Substitutions in a minibinder against a bacterial GIY-YIG domain-containing protein

The starting design was a 91-residue minibinder that sat with its first helix and the following loop against its target, a bacterial GIY-YIG domain-containing protein. Nothing here was measured; every structure and outcome was computed.

Target sequence: MNPVRPFFFTYVLRCKKTNTFYTGATNNLEKRFEEHKKGLVFYTSLRRPLELIYFEACLNKGDTYRRERYLKSGMGKRYLRNRLKEGLVQETTSTF

Starting binder sequence: GKIVIKVEVEASEEEVMKVLDELLKIINKFQEEKGYIGTSPDPFQKLNEPFIMYLYDEDSDDEDNPLARVITKAEKLENGKYRLKLEIEEL

In silico complex, binder last:
């Protein structure tokens, strides 16, 4: 038996039309992202199309929720934009 | 407990995204000012169903002692408008 500890995920979606962020937390990232894409989450259903641009994993649920709150804050959004600078720019350029 | 915030708003389909953002700002500001965190997904996750998020001390792992709760509901009305409700109660 190989005990794999369950991870909790803090994740960030980007609305491609408005370039705004949505931050959430989950124990099943793939399933949760599919729910968002299918419009099953009311808040984000209005902000499609969505792109999963970032996530962190940790073993403690409380740490996950504290991180989620931070990433939702103004400082957290600034952190994300600095950390993801190249990934956020590539999709918006129209210079072909 | 004591209800400290109660809001009910109707919004057109055109306005609903803006109104949702303002309601979430109220919740986030309350959490920041009190030092509270939630342990569930964002409010307004489901349409036509109430949602409850319990809030805890940001520095504690004690899930047995919630300090507040946030109750939200978003309803889509037959006329195409939305009714949005937010209530925050300190426990």
């Amino acid at each position: 038996m190989n005990p794999v500890r369950p991870f909790f995920f803090t994740y960030v979606l980007r609305c491609k039309k408005t370039n705004t962020f949505y931050t959430g937390a989950t124990n099943n990232l793939e399933k949760r992202f599919e729910e968002h894409k299918k419009g099953l989450v009311f808040y984000t259903s209005l902000r499609r199309p969505l792109e999963l641009i970032y996530f962190e994993a940790c073993l403690n649920k409380g740490d996950t929720y504290r991180r989620e709150r931070y990433l939702k804050s103004g400082m957290g959004k600034r952190y994300l934009r600095n950390r993801l600078k190249e990934g956020l720019v590539q999709e918006t350029t129209s210079t072909f | 407990g004591k209800i400290v915030i109660k809001v009910e708003v109707e919004a057109s389909e055109e306005e609903v995204m803006k109104v949702l953002d303002e309601l979430l700002k109220i919740i986030n500001k309350f959490q920041e000012e009190k030092g509270y965190i939630g342990t569930s997904p964002d409010p307004f996750q489901k349409l036509n169903e109430p949602f409850i998020m319990y809030l805890y001390d940001e520095d504690s792992d004690d899930e047995d002692n919630p300090l507040a709760r946030v109750i939200t509901k978003a309803e889509k009305l037959e006329n195409g408008k939305y009714r949005l409700k937010l209530e925050i109660e300190e426990l």

The binder's L20, L47, A74 and Y82 gathered around target F42, while its L20, D21 and L24 met target Y43. Binder F44 and Q45 paired with that same target segment through backbone hydrogen bonds. Binder Q31, Y36, I37, T39, E58 and E63 lay along the largely basic target helix carrying K61, Y65, R66 and R69. Each mutant was made from the best binder so far, the incumbent, and compared with it.

1. With D to E at position 21 and Y to D at position 36, predicted engagement with the target faded sharply. Binder D21 had hydrogen-bonded to target Y43 and formed a salt bridge with target R47, while binder Y36 had a backbone hydrogen bond with target R69. The mutant could not be placed reliably, so the damage could not be traced to either substitution.

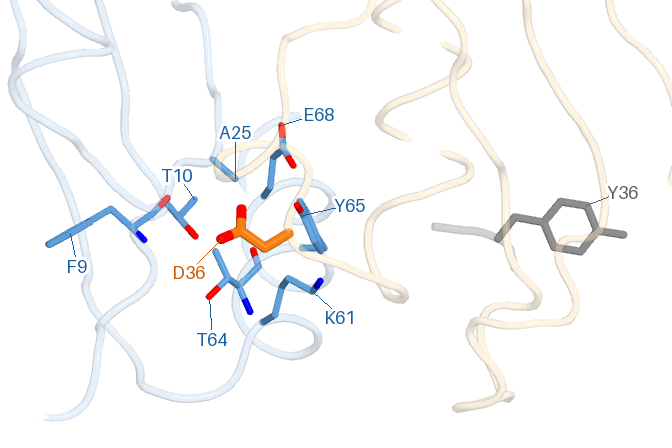
Y to D at position 36, overlaid on the earlier pose near target K61, Y65 and E68, with the old side chain gray, the new one orange and target residues blue. Here and below, any dashes link polar atoms that lie close in one sampled model; the text goes by what most predictions agree on, which may be fewer bonds.

2. Introducing L to E at position 24 and G to Y at position 38 was predicted to raise binding. The glutamate kept leucine's packing against target Y43, adding a hydrogen bond to it and a salt bridge with target K72. The tyrosine only grazed target Y65, E68 and K72. An acid between a hydroxyl and a lysine seemed the likelier source of the gain, though neither substitution was tested alone. This mutant became the incumbent.

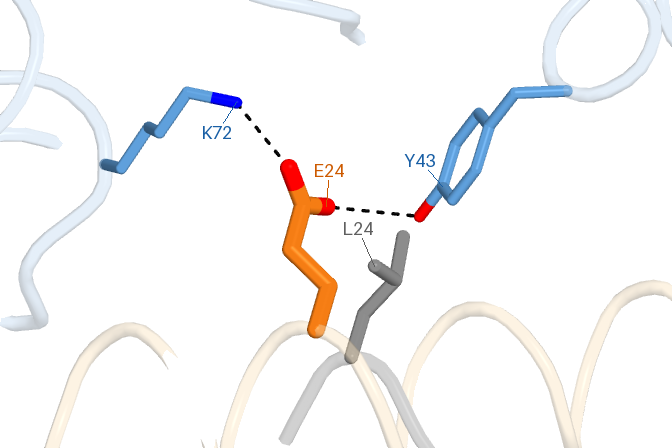
L to E at position 24, beside target Y43 and K72.

3. Versus the incumbent, the mutant with E to W at position 24 and N to E at position 28 was modelled as much the weaker binder. Tryptophan rested against target K72 but gave up the salt bridge and the contacts with target Y43, plausibly a poor exchange. Binder position 28 only brushed that lysine before and after.

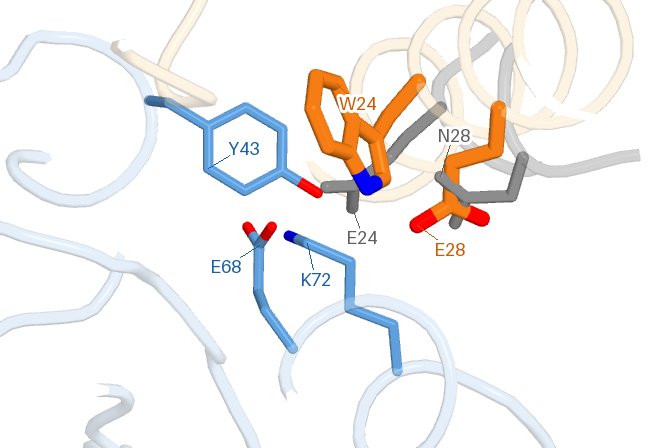
E to W at position 24 and N to E at position 28, with target Y43, E68 and K72.

4. N to G at position 28 with E to V at position 32 seemed, in the prediction, strongly unfavorable to binding. The original residues had only skimmed target R69, K72 and S73, and the mutant had no dependable placement. Glycine and valine both favor helices less, so the binder's first helix may have suffered.

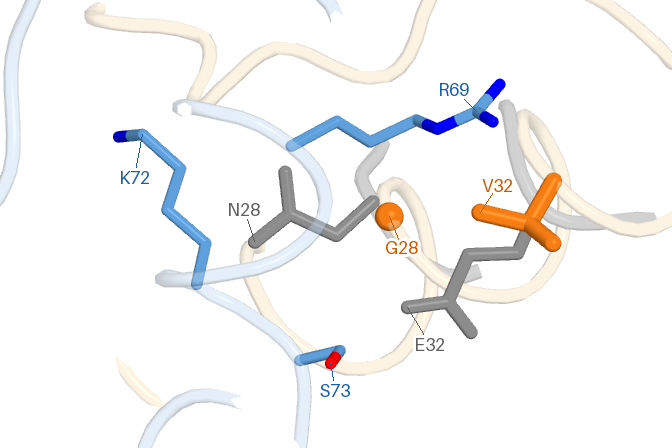
N to G at position 28 and E to V at position 32, overlaid on the earlier pose near target R69, K72 and S73.

5. After G to Q at position 35 and A to I at position 74, computed engagement fell steeply. Binder G35 had scarcely reached target R69, while binder A74 had sat against target F42. No trustworthy complex emerged. Isoleucine may have crowded the phenylalanine, or the loop may have needed glycine's flexibility.

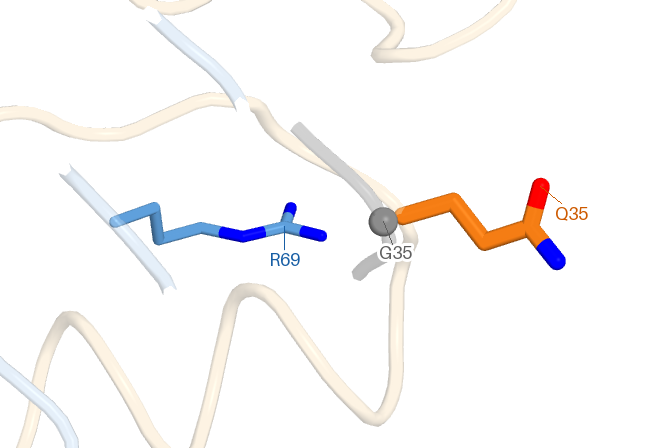
G to Q at position 35, overlaid on the earlier pose beside target R69.

6. Introducing M to L at position 17 and Q to L at position 45 was expected to lower binding greatly. Binder L17 still touched target L46 and R47 but lost the backbone hydrogen bond to the latter. Binder Q45 had hydrogen-bonded to target R32 and the backbone of target F42, whereas leucine merely leaned on F42. Nonpolar contact apparently could not replace these bonds.

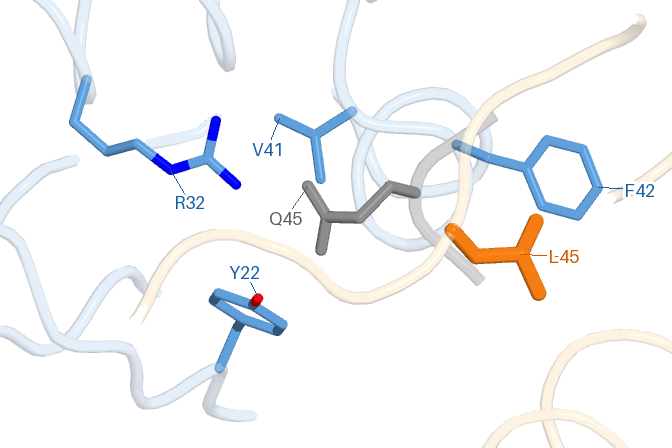
Q to L at position 45, among target Y22, R32, V41 and F42.

7. Against the incumbent, the mutant with D to N at position 21 and F to W at position 44 was predicted to bind far more weakly. Neutral asparagine kept the hydrogen bond to target Y43 but lost the salt bridge with target R47. Tryptophan kept the backbone pairing and added packing on target Y43, while binder E24 lost its hold on that residue. Either the missing charge or the bulkier ring could have been responsible.

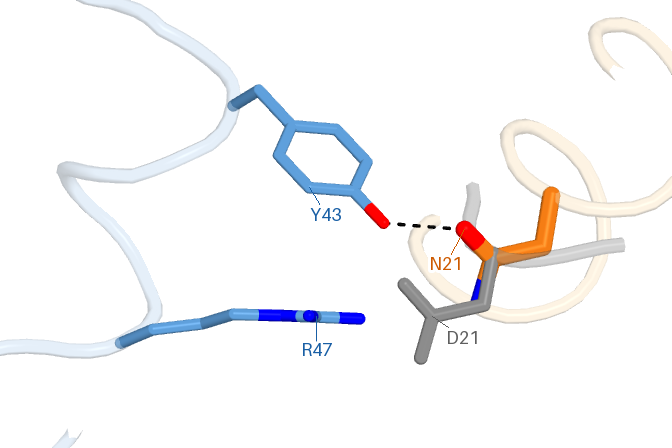
D to N at position 21, beside target Y43 and R47.

8. L to F at position 20 with L to P at position 47 appeared highly unfavorable to modelled binding. Both leucines had packed against target F42, and binder L20 against target Y43 too. The mutant's position was unresolved, leaving crowding by the ring or distortion of the loop by proline as conjectures.

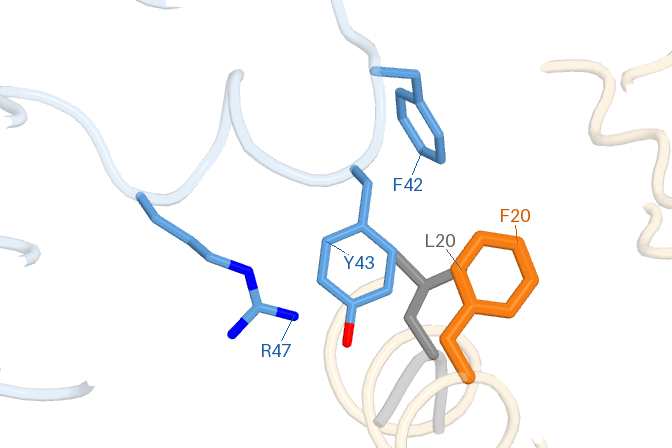
L to F at position 20, overlaid on the earlier pose near target F42, Y43 and R47.

9. With N to E at position 28 and T to L at position 39, predicted engagement dropped markedly. The glutamate found no lasting partner, and leucine kept threonine's contact with target Y65 but not with K61. Binder Q31 and I37 also lost packing on target R69 and R66 respectively, suggesting a looser fit along that helix.

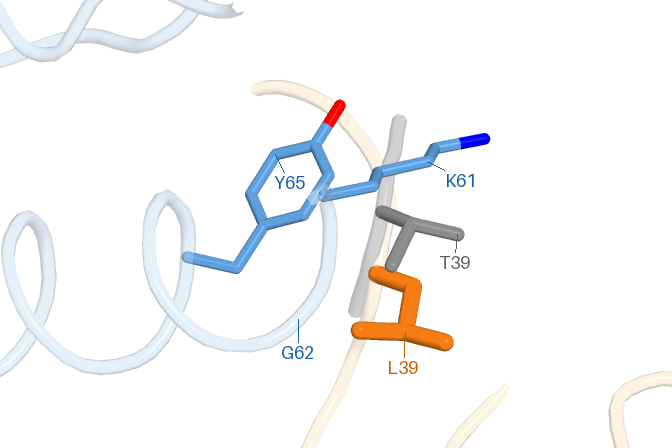
T to L at position 39, with target K61, G62 and Y65.

10. Introducing M to V at position 17 and M to A at position 53 raised computed binding. Valine stayed against target L46 but released target R47, and binder position 53 had no persistent target contact in either form. Binder T39 exchanged its packing on target K61 and Y65 for a backbone hydrogen bond to K61. The contacts did not readily explain the gain. Both substitutions were carried forward.

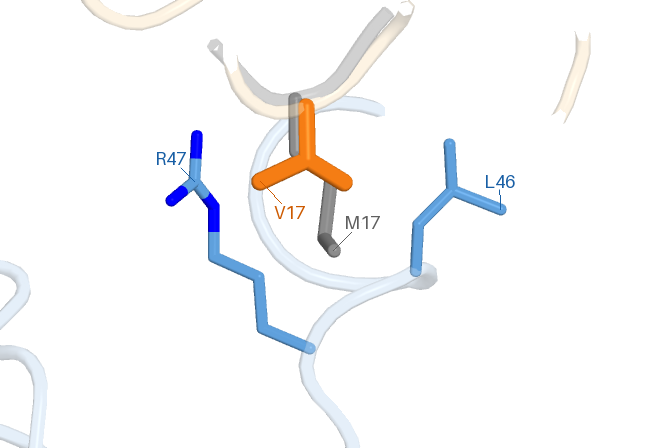
M to V at position 17, beside target L46 and R47.

11. Versus the new incumbent, the mutant with E to R at both positions 24 and 32 was the weaker binder in the prediction. Binder R24 still lay against target Y43 but lost the hydrogen bond, and put a positive charge near target K72 in place of the salt bridge. Repulsion probably contributed. Binder position 32 lost only a glancing contact with target S73, though neighboring Q31 lost its backbone hydrogen bond with target R69.

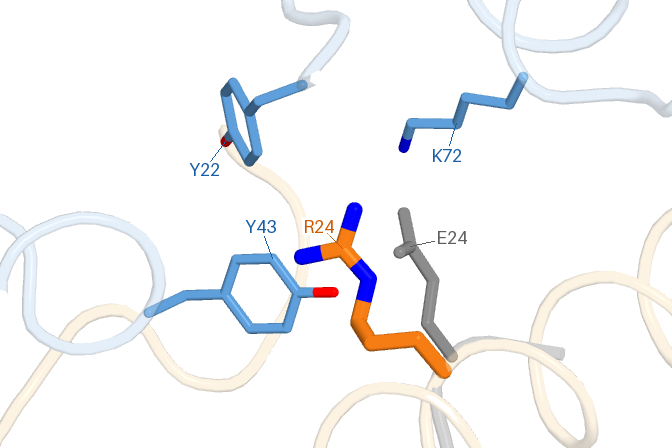
E to R at position 24, with target Y22, Y43 and K72.

12. E to L at position 24 with S to D at position 40 seemed unfavorable to predicted binding. Restoring leucine preserved packing on target Y43 but removed the hydrogen bond to it and the salt bridge with target K72. Binder position 40 lost a faint touch on target Y65. This again pointed to glutamate at position 24, without isolating it.

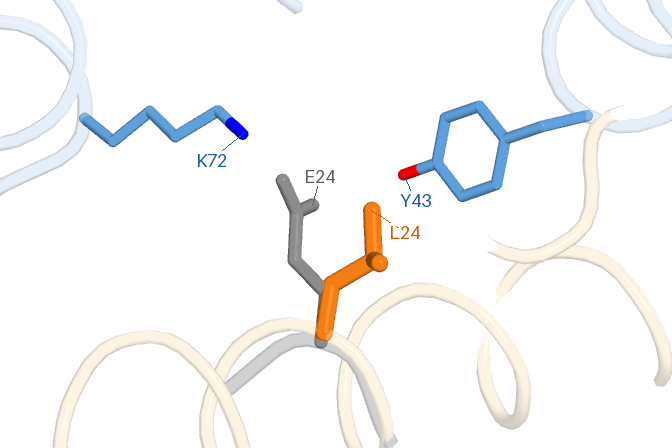
E to L at position 24, beside target Y43 and K72.

13. With F to Y at position 44 and T to S at position 72, modelled engagement intensified. Tyrosine made the same backbone hydrogen bond and packing with target Y43 that phenylalanine had made in the incumbent, and binder position 72 had no steady contact before or after. The contacts therefore left the improvement unexplained. This mutant became the incumbent.

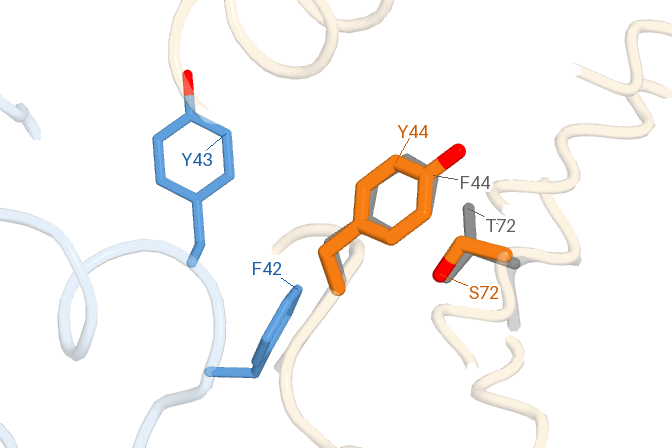
F to Y at position 44 and T to S at position 72, with target F42 and Y43.

14. Introducing V to A at position 16 and Y to F at position 38 was predicted to lower binding. In the incumbent, binder V16 packed against target L46 and binder Y38 against target Y65. Both contacts became marginal, so the smaller side chain, the missing hydroxyl or both may have loosened the fit.

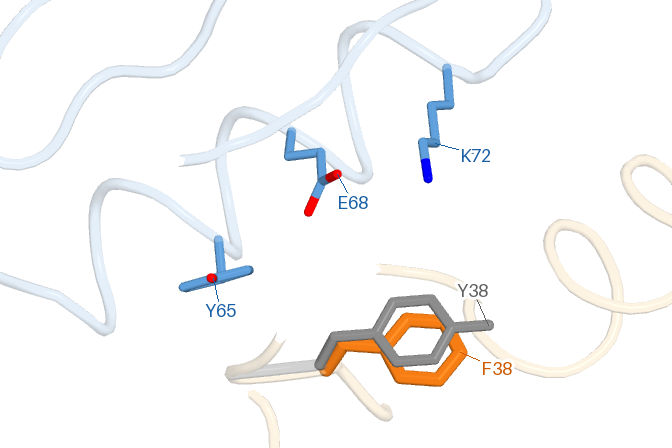
Y to F at position 38, near target Y65, E68 and K72.

15. Compared with the incumbent, the mutant with L to D at position 20 and Q to F at position 31 was computed to be a far weaker binder. Binder L20 had lain against target F42 and Y43, and binder Q31 had held target R69 through packing and a backbone hydrogen bond. No reliable arrangement was found, but burying a charge against aromatic rings was a plausible cost.

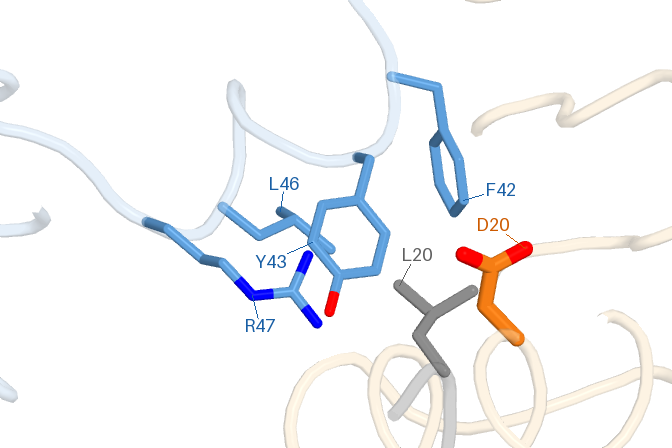
L to D at position 20, overlaid on the earlier pose among target F42, Y43, L46 and R47.

16. I to W at position 37 with Q to E at position 45 appeared very unfavorable to predicted binding. The glutamate kept its backbone pairing with target F42 and formed a salt bridge with target R32. However, isoleucine had spanned target Y65, R66 and R69, and tryptophan retained only Y65. Binder Q31, Y38 and T39 also lost contacts along that helix, suggesting a disturbance that outweighed the new bonds, including those from binder S40 to target A25 and E68.

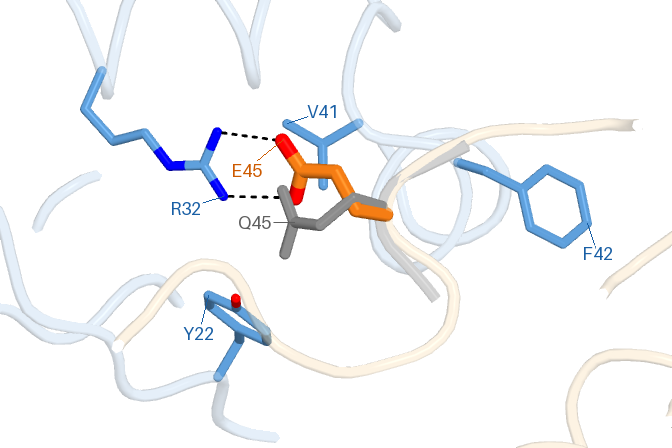
Q to E at position 45, among target Y22, R32, V41 and F42.

The best design was mutant 13, predicted to bind far better than the start, with a confidently modelled interface. It carried M to V at position 17, L to E at 24, G to Y at 38, F to Y at 44, M to A at 53 and T to S at 72.

Final binder sequence: GKIVIKVEVEASEEEVVKVLDELEKIINKFQEEKGYIYTSPDPYQKLNEPFIAYLYDEDSDDEDNPLARVISKAEKLENGKYRLKLEIEEL

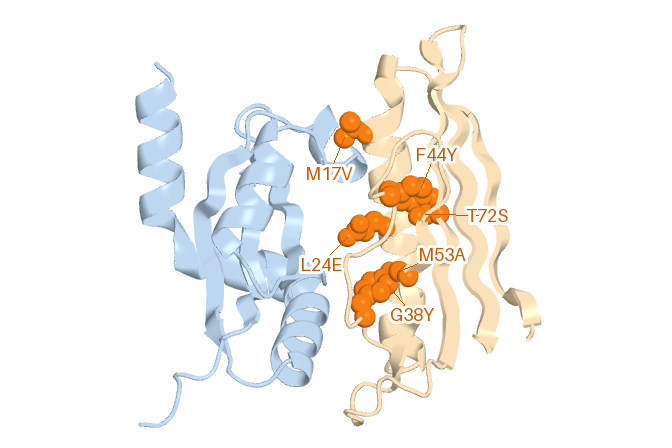
The final complex, with the target pale blue, the binder pale orange and side chains differing from the start as orange spheres.

Because substitutions came in pairs, individual preferences remained inferences. Around target F42, Y43 and L46, the predictions favored a close nonpolar fit from binder V16, V17, L20, L47, A74 and Y82, with backbone pairing from binder Y44 and Q45. At the rim they favored acids: binder D21 toward target R47, and binder E24 toward target Y43 and K72, although the final model retained only its packing on Y43. Along the target's Y65 to R69 stretch, they favored glutamine at binder position 31, isoleucine at 37 and tyrosine at 38. They went against mutants with added bulk at binder positions 20, 37, 39 or 74, a charge at 20, loss of the acid at 21 or 24, or replacement of N28 in the first helix.